Substitutions in a minibinder against a PhoU domain-containing protein

The target was a PhoU domain-containing protein from Frankiaceae, possibly a single domain of it.

Target sequence: MGDTSRLDAIAARLLTAERANRGVRHLANAAVEIGETVDTAGAVVILSEYRQAYREVHDVLTNGDPVDIVYLASRLDPS

Starting binder sequence: MSKKKILRTYDKIMLKTIVVFNAGQMSPEEKKKLAEAIDDEDKADELIELVKKEPSNSAAFKRMKEFIN

Modelled complex:
Amino acid sequence: MGDTSRLDAIAARLLTAERANRGVRHLANAAVEIGETVDTAGAVVILSEYRQAYREVHDVLTNGDPVDIVYLASRLDPS
Amino acid sequence: MSKKKILRTYDKIMLKTIVVFNAGQMSPEEKKKLAEAIDDEDKADELIELVKKEPSNSAAFKRMKEFIN
């Protein structure tokens, strides 16, 4: 039996973490162009959150019930 | 989009993020080799398997760097 509330939270966590990582990646690329560095402590936290959120999504998509897989995949499908 | 394509999208985001966050620890040639590996489907699969096992970001980056050297 699927729990859409939990699956929504899992999807939201990954999407939020991806947005944060995308922002930091843009700053890191711009800093490299002008010879500056990005604060690595903050970047480590943001990447670590992404990897944790990713692992949870990966677990559901690999090991979850078919209903949960279809639901979570639809939430993460770029459209 | 199938679950495999969705996972691949987020796999590549993870790999690119690790590279960018550790850019100061790489030569321009190493950056280029990793960027090319991430865009190659077979190499990206190998990289993902390497980094998934690692508990820390630094360990994951070390594996990626070893992969291209």

The structures and outcomes described here are all model predictions, and none has been checked by experiment.

In the first trial, once I18F/F21R/A23R was introduced, the design became a weaker predicted binder. In the parent, binder F21 lay against target V24, A43 and L47, and its neighbour on the first helix, I18, also rested on target L47. Binder A23, in the following loop, only grazed target V32. The variant could not be placed reliably, so its contacts were unknown. Putting a charged arginine into that hydrophobic patch was a plausible cause, but the substitutions could not be judged separately. The starting design remained the parent.

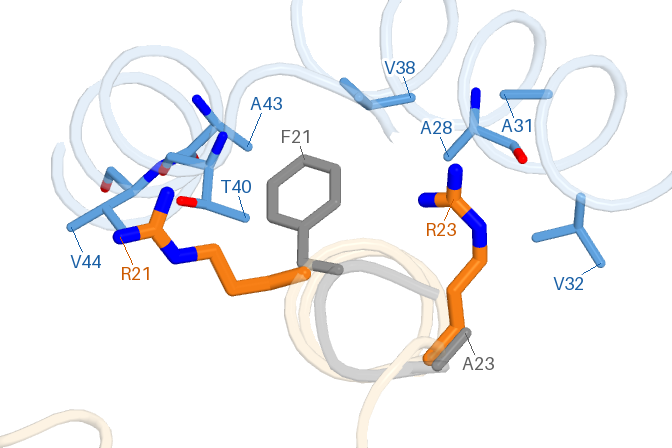
F21R and A23R laid onto the parent's pose near target V32, V38, T40 and A43, with old side chains in gray, new ones in orange and target residues in blue. In every panel, a dashed line is a polar contact in that particular model; a bond that most other predictions lack is treated as absent in the text.

The second trial made F21I alone, and predicted binding moved in neither direction to any real extent. The isoleucine covered target V24, A43 and L47, as the phenylalanine had. Elsewhere, binder Y10 picked up packing with target E18, while binder T17 stopped packing against target R25. The patch apparently had no need of an aromatic ring, but with nothing gained overall the parent was kept.

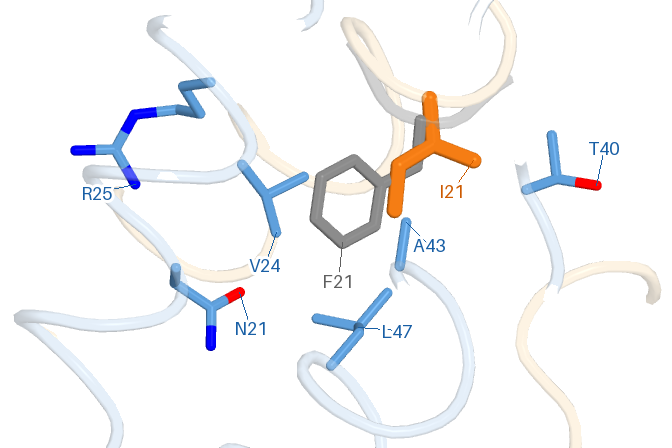
F21I with target V24, T40, A43 and L47.

Carrying N57S, the complex in the third trial was predicted to be less stable than the parent's. Binder N57, on the fourth helix, had hydrogen-bonded to target R51 and the backbone of target V44 while leaning on target L47. No dependable arrangement emerged for the serine variant. An amide can donate and accept hydrogen bonds through separate atoms, and the shorter serine probably could not span the same partners.

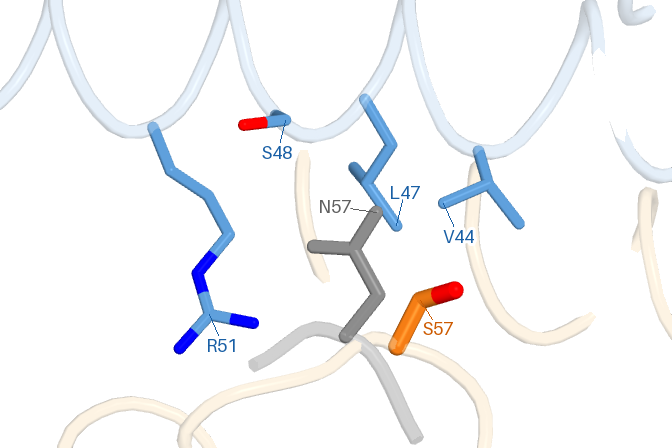
N57S with target V44, L47, S48 and R51.

With K3F/L7I/M14I in the fourth trial, the modelled interaction weakened. All of these sat on the binder's first helix. K3 had hydrogen-bonded to the backbone of target L61, L7 had lain against target H58 and L61, and M14 had fitted among target Y50, R51 and Y54. The variant's position on the target was uncertain. Isoleucine branches close to the backbone and may have fitted less well than leucine or methionine, though the loss of the lysine could also have mattered.

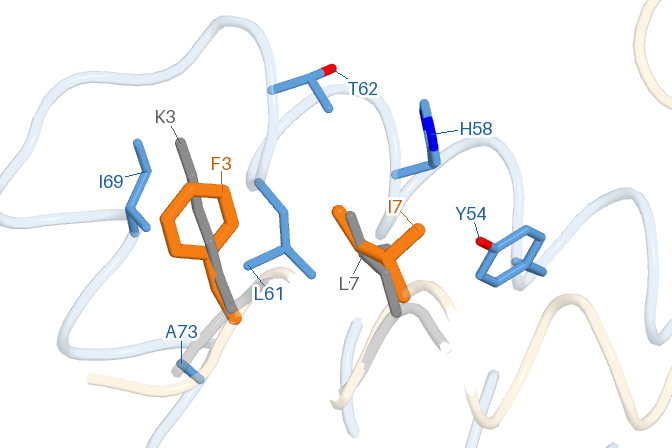
L7I and K3F with target Y54, H58, L61 and I69.

The fifth trial, D11Q/K52Y/S56E, came out with greatly improved predicted binding. Binder K52, in the loop after the third helix, had only brushed target Y54, R55 and H58. The tyrosine packed against all of them and made a backbone hydrogen bond to target R55. Binder Q11 kept the aspartate's hydrogen bond and packing with target Y54, whereas binder E56 gave up the serine's backbone hydrogen bond to target R51 and scarcely reached it. Binder N57 also gained a hydrogen bond to target S48, and binder V20 lost its packing with target R25. A broad ring covering a previously little-used surface was the most visible explanation, although this trial did not isolate it. The variant became the parent, with all three substitutions carried forward.

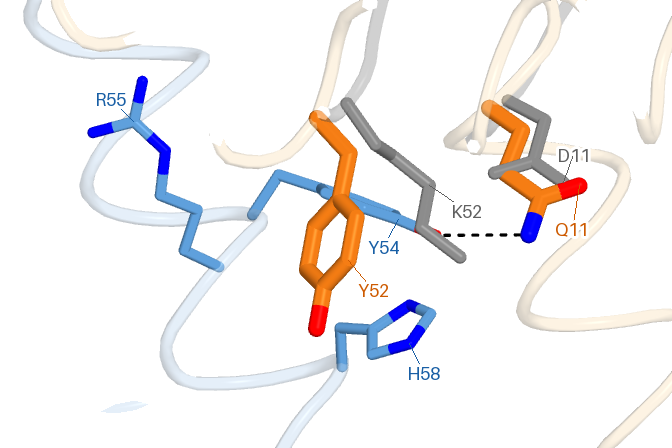
K52Y and D11Q with target Y54, R55 and H58.

Once I13W/Y52H/E56A was introduced in the sixth trial, the design was expected to bind more weakly than its new parent. Binder I13, on the first helix, had touched target E18 and Y50, but the tryptophan kept only E18. Binder H52 packed against and hydrogen-bonded to target R55, without the tyrosine's coverage of target Y54 and H58. Binder A56 stayed as marginal as the glutamate. Binder M14 also lost target Y54, while binder Y10 gained target E18. Thinner packing over the target's aromatic residues may have outweighed the additions.

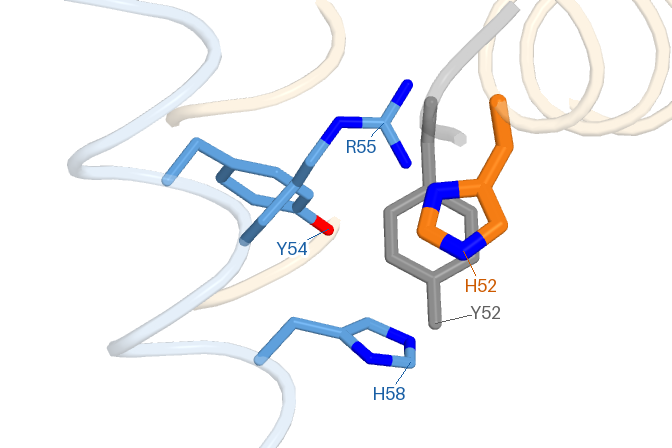
Y52H with target Y54, R55 and H58.

The seventh trial combined G24K/Y52H/E56A, and predicted binding went down. Binder G24, a loop residue, had made no consistent contact, whereas the lysine reached target G35 and E36 and hydrogen-bonded to the G35 backbone. Binder M1 and K3 added packing with target D77 and L61, respectively. Binder H52 retained target Y54 and the backbone hydrogen bond to target R55 but no longer packed against R55 or H58, and binder A56 hardly met target R51. Because this trial and the previous one shared Y52H/E56A, suspicion fell on that pair, with the contacts pointing toward the smaller ring at position 52.

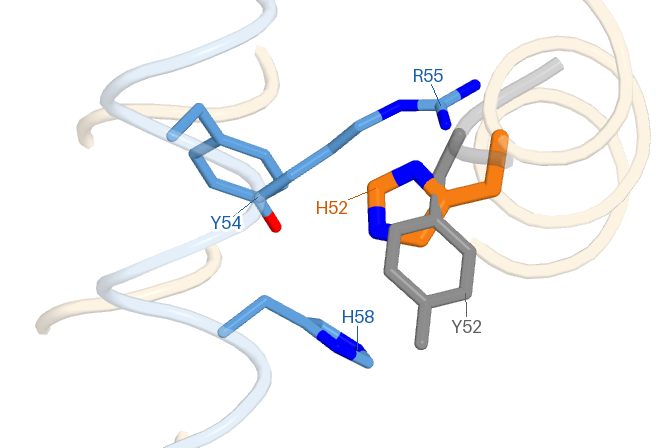
Y52H beside target residues Y54, R55 and H58.

Carrying Q11Y/Y52E/P55S, the modelled complex in the eighth trial appeared far less stable than the parent's. Binder Q11 and Y52 had both engaged target Y54, and binder P55 had sat in the loop at the fringe of target R51 and R55. The prediction gave no trustworthy placement for the variant. Replacing the amide at 11 and the ring at 52 together may have undone the hold around target Y54, and any attraction between the new glutamate and target R55 evidently did not compensate.

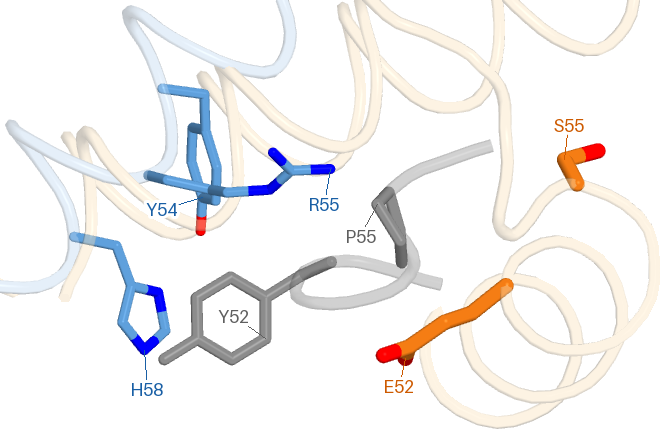
Y52E and P55S laid onto the parent's pose, with target Y54, R55 and H58.

With K53L/E54D/N57V in the ninth trial, the predicted interaction weakened sharply. In the parent's loop, K53 had only skimmed target R55, and E54 had made a backbone hydrogen bond to target R51. Binder N57 had hydrogen-bonded to target S48 and R51 and rested on target L47. Again there was no reliable complex to inspect. A valine side chain cannot form hydrogen bonds, so a loss at 57 would agree with the N57S result, although the loop substitutions may have contributed.

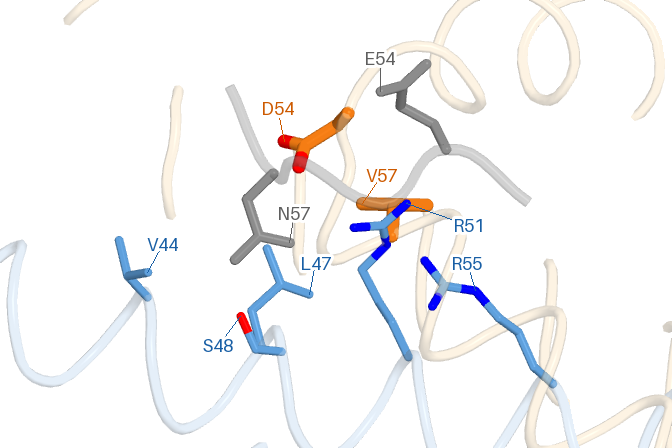
N57V and E54D laid onto the parent's pose, with target V44, S48, R51 and R55.

The tenth trial returned to F21I, and the result was improved predicted binding. The isoleucine kept the phenylalanine's contacts with target V24, A43 and L47 and added target T40, while binder V20 regained its packing with target R25. The compact, branched side chain may have let this end of the helix seat more closely. The same substitution had been neutral in the starting design, so its benefit seemed to depend on the rest of the binder. It was carried forward with D11Q/K52Y/S56E as the new parent.

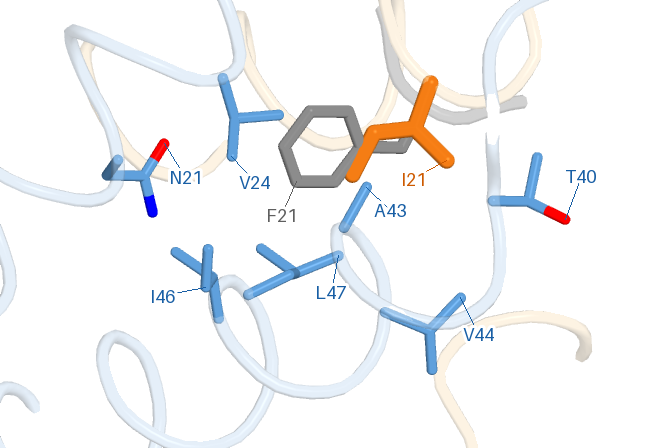
F21I with target V24, T40, A43, V44 and L47.

Once K16H/I18V/N57T was introduced in the eleventh trial, the design became a far weaker binder in the prediction. Little changed on the first helix, where binder H16 was as peripheral to target R25 as the lysine had been and binder V18 still met target L47. Binder T57 also kept target L47, but it lost the asparagine's hydrogen bonds to target S48, R51 and the V44 backbone. Nearby, binder E54 lost its backbone hydrogen bonds to target R51 and R55, and binder Y52 stopped packing against target H58. This suggested that the asparagine helped to position the preceding loop, though it was not the only residue changed.

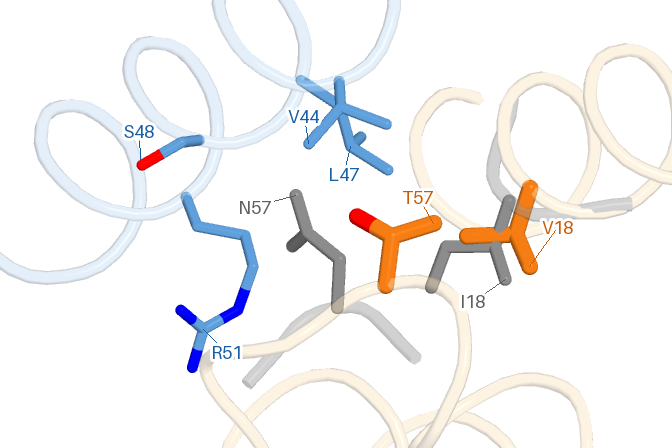
N57T and I18V with target V44, L47, S48 and R51.

The twelfth trial made M14L alone, and the direction of predicted binding was downward. The leucine touched target Y50, R51 and Y54 just as the methionine had, and binder K3 even gained packing with target L61. The contacts therefore did not explain the result. Possibly the longer, more flexible methionine followed the surface between those large side chains better.

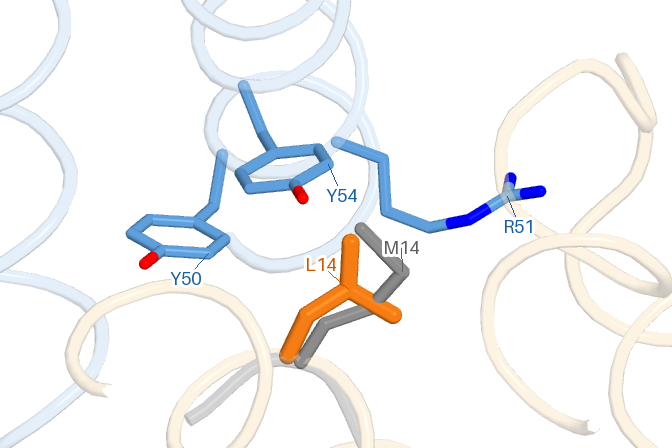
M14L with target Y50, R51 and Y54.

Carrying Y10L, the computed complex in the thirteenth trial looked less stable than the parent's. Binder Y10, on the first helix, had nestled among target L14, Y50, Y54 and L76 and hydrogen-bonded to the L76 backbone. The leucine kept target L14 and Y54 and a backbone hydrogen bond to target Y50, but lost the packing with Y50 and all contact with L76. Binder I6 also came away from target D77. The site seemed to use both the ring and the hydroxyl of tyrosine, which a shorter, purely hydrophobic side chain could not replace.

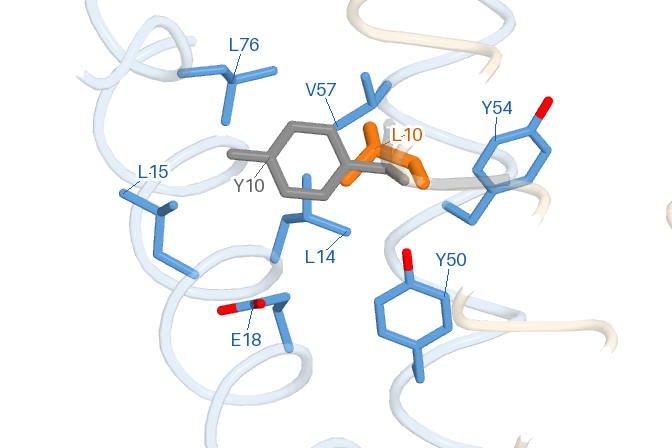
Y10L with target L14, Y50, Y54 and L76.

With I21Y in the fourteenth trial, the interaction was predicted to weaken. The tyrosine retained target V24, A43 and L47 and formed a hydrogen bond to target N21, but it lost the isoleucine's contact with target T40. Farther off, binder E54 lost its backbone hydrogen bond to target R55. A hydroxyl must give up water to enter an interface, so the new bond may have earned too little to offset a poorer fit in this mostly nonpolar patch.

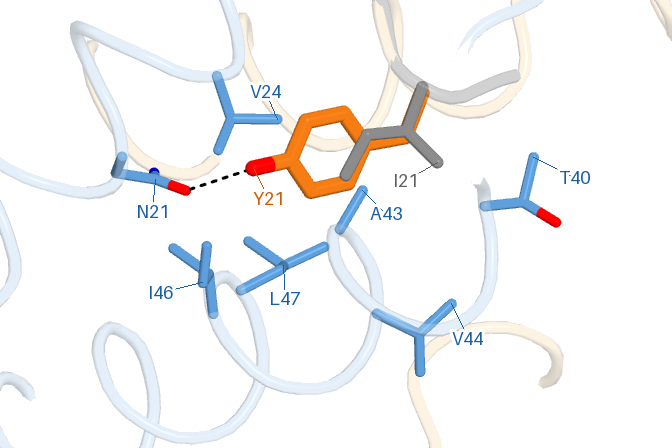
I21Y with target N21, V24, T40, A43 and L47.

The fifteenth trial, N57D, ended in poorer predicted binding. The aspartate stayed against target L47 and formed a salt bridge with target R51, but the asparagine's hydrogen bonds to target S48 and the V44 backbone disappeared. This was an informative comparison because the two side chains have nearly the same shape. Aspartate lacks the amide NH2 that can donate to a backbone carbonyl, and charge pairing apparently did not make up for it.

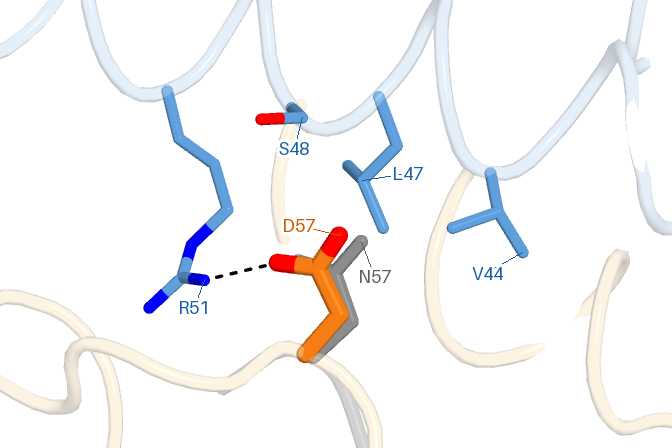
N57D with target V44, L47, S48 and R51.

Once Q11Y/I21F/Y52K was introduced in the sixteenth trial, the design was modelled as a weaker binder. Binder Y11 lay against target Y54 without the glutamine's hydrogen bond. Binder F21 kept target V24 and A43 but traded target T40 and L47 for A28 and V38. Binder K52 merely grazed target H58, where the tyrosine had covered target Y54, R55 and H58 and hydrogen-bonded to R55 and H58. Binder V51 and E54 also lost backbone hydrogen bonds to target R51 and R55, respectively, alongside mixed changes near the binder's N terminus. Positions 21 and 52 had both reverted to their starting residues, so the decline was consistent with the earlier gains without showing which mattered more.

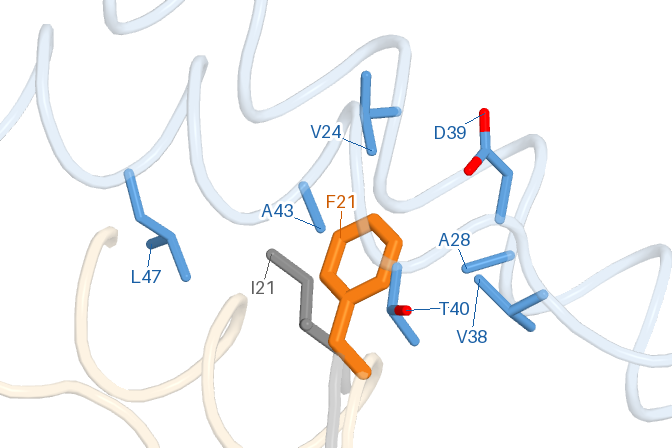
I21F with target V24, A28, V38, T40, A43 and L47.

The seventeenth trial made P55Q, and predicted binding fell. The binder's loop proline had made only glancing contact with target R51 and R55. The glutamine added a backbone hydrogen bond to target R51, while distant binder I6 lost target D77. That exchange offered no clear explanation. Proline restricts the backbone, and it may have been useful for holding the loop in shape.

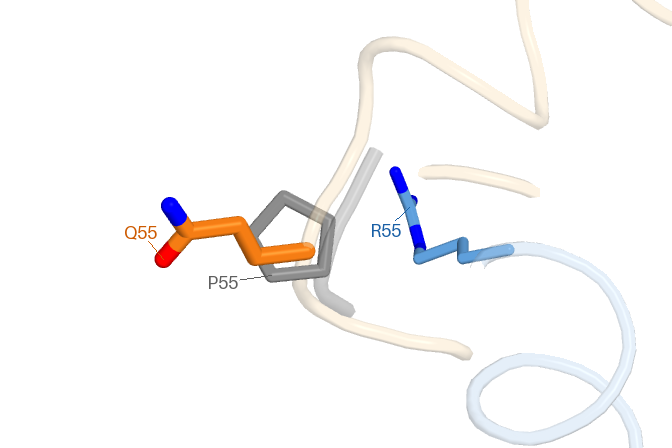
P55Q with target R55.

Carrying M1H/L7I/A60Y, the complex in the eighteenth trial appeared less stable in the model than the parent's. At the binder's N terminus, histidine exchanged the methionine's contact with target P78 for packing with target S74 and a hydrogen bond to target D77. Binder I7 kept target H58 and L61, but met target Y54 through a backbone hydrogen bond in place of the leucine's packing. Binder Y60, on the fourth helix, remained at the margin despite its size. Binder K3, I6 and V51 gained some packing, yet binder Q11 lost its hydrogen bond to target Y54, binder I21 lost target L47, and binder Y52 lost its backbone hydrogen bond to target R55. The additions seemed to have come at the expense of more valuable contacts, with no single substitution clearly responsible.

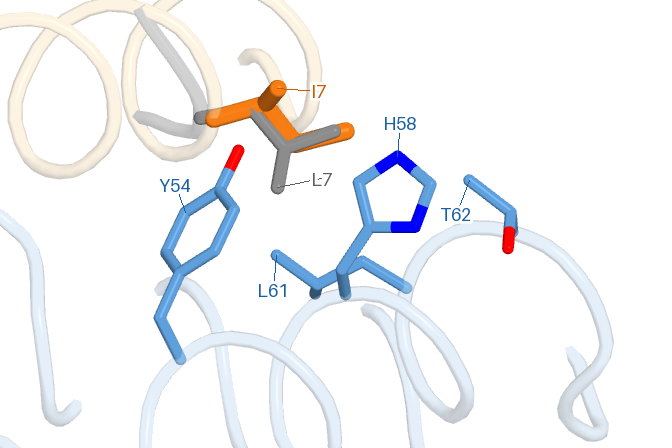
L7I with target Y54, H58, L61 and T62.

With L7H/I21L/E56P in the nineteenth trial, the computed interaction weakened greatly. Binder H7 kept target Y54 and H58 and hydrogen-bonded to Y54, but lost target L61. Meanwhile binder Q11 lost its own hydrogen bond to target Y54, and binder M14 lost its packing there. Binder L21 held only target V24 and A43, giving up T40 and L47. Binder P56 packed against target L47 and S48, where the glutamate had hardly engaged the target, and binder K3 gained target L61 as binder M1 lost target P78. The first helix appeared to have loosened at several points, probably more than the new contacts could repay.

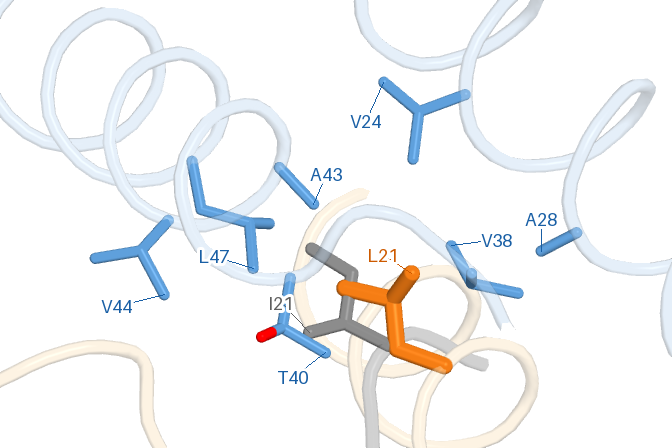
I21L with target V24, T40, A43 and L47.

The best design overall was the one from the tenth trial, which carried D11Q/F21I/K52Y/S56E and was predicted to bind far better than the starting design.

Final binder sequence: MSKKKILRTYQKIMLKTIVVINAGQMSPEEKKKLAEAIDDEDKADELIELVYKEPENSAAFKRMKEFIN

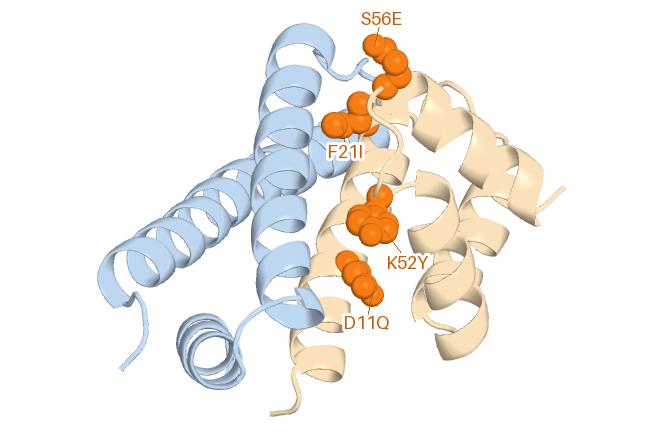
The whole final complex, with the target in pale blue, the binder in pale orange and the D11Q/F21I/K52Y/S56E side chains as orange spheres.

Taken together, the predictions favored a binder whose first helix laid closely fitted side chains along the target. Single substitutions supported tyrosine over leucine at binder position 10, reaching target Y50 and L76, and methionine over leucine at 14, among target Y50, R51 and Y54. At binder position 21 they favored isoleucine for the patch formed by target V24, T40, A43 and L47, where it matched or surpassed phenylalanine and did better than tyrosine. Binder L7 and Q11 supplied packing and a hydrogen bond around target Y54, although they were only ever varied alongside other positions.

Beyond that helix, the predictions favored asparagine at binder position 57, where a neutral amide could link target V44, S48 and R51, and proline at 55, perhaps for its rigidity. Tyrosine at binder position 52 covered target Y54, R55 and H58, and every variant that replaced it fared worse, though always with other substitutions present. Binder E56 arrived with it and had no demonstrated benefit of its own. The predictions argued against replacing the amide at 57, giving up the tyrosines at 10 or 52, or putting polar or charged groups at 21. An added hydrogen bond, salt bridge or peripheral contact generally did not improve predicted binding when it came with the loss of these central interactions.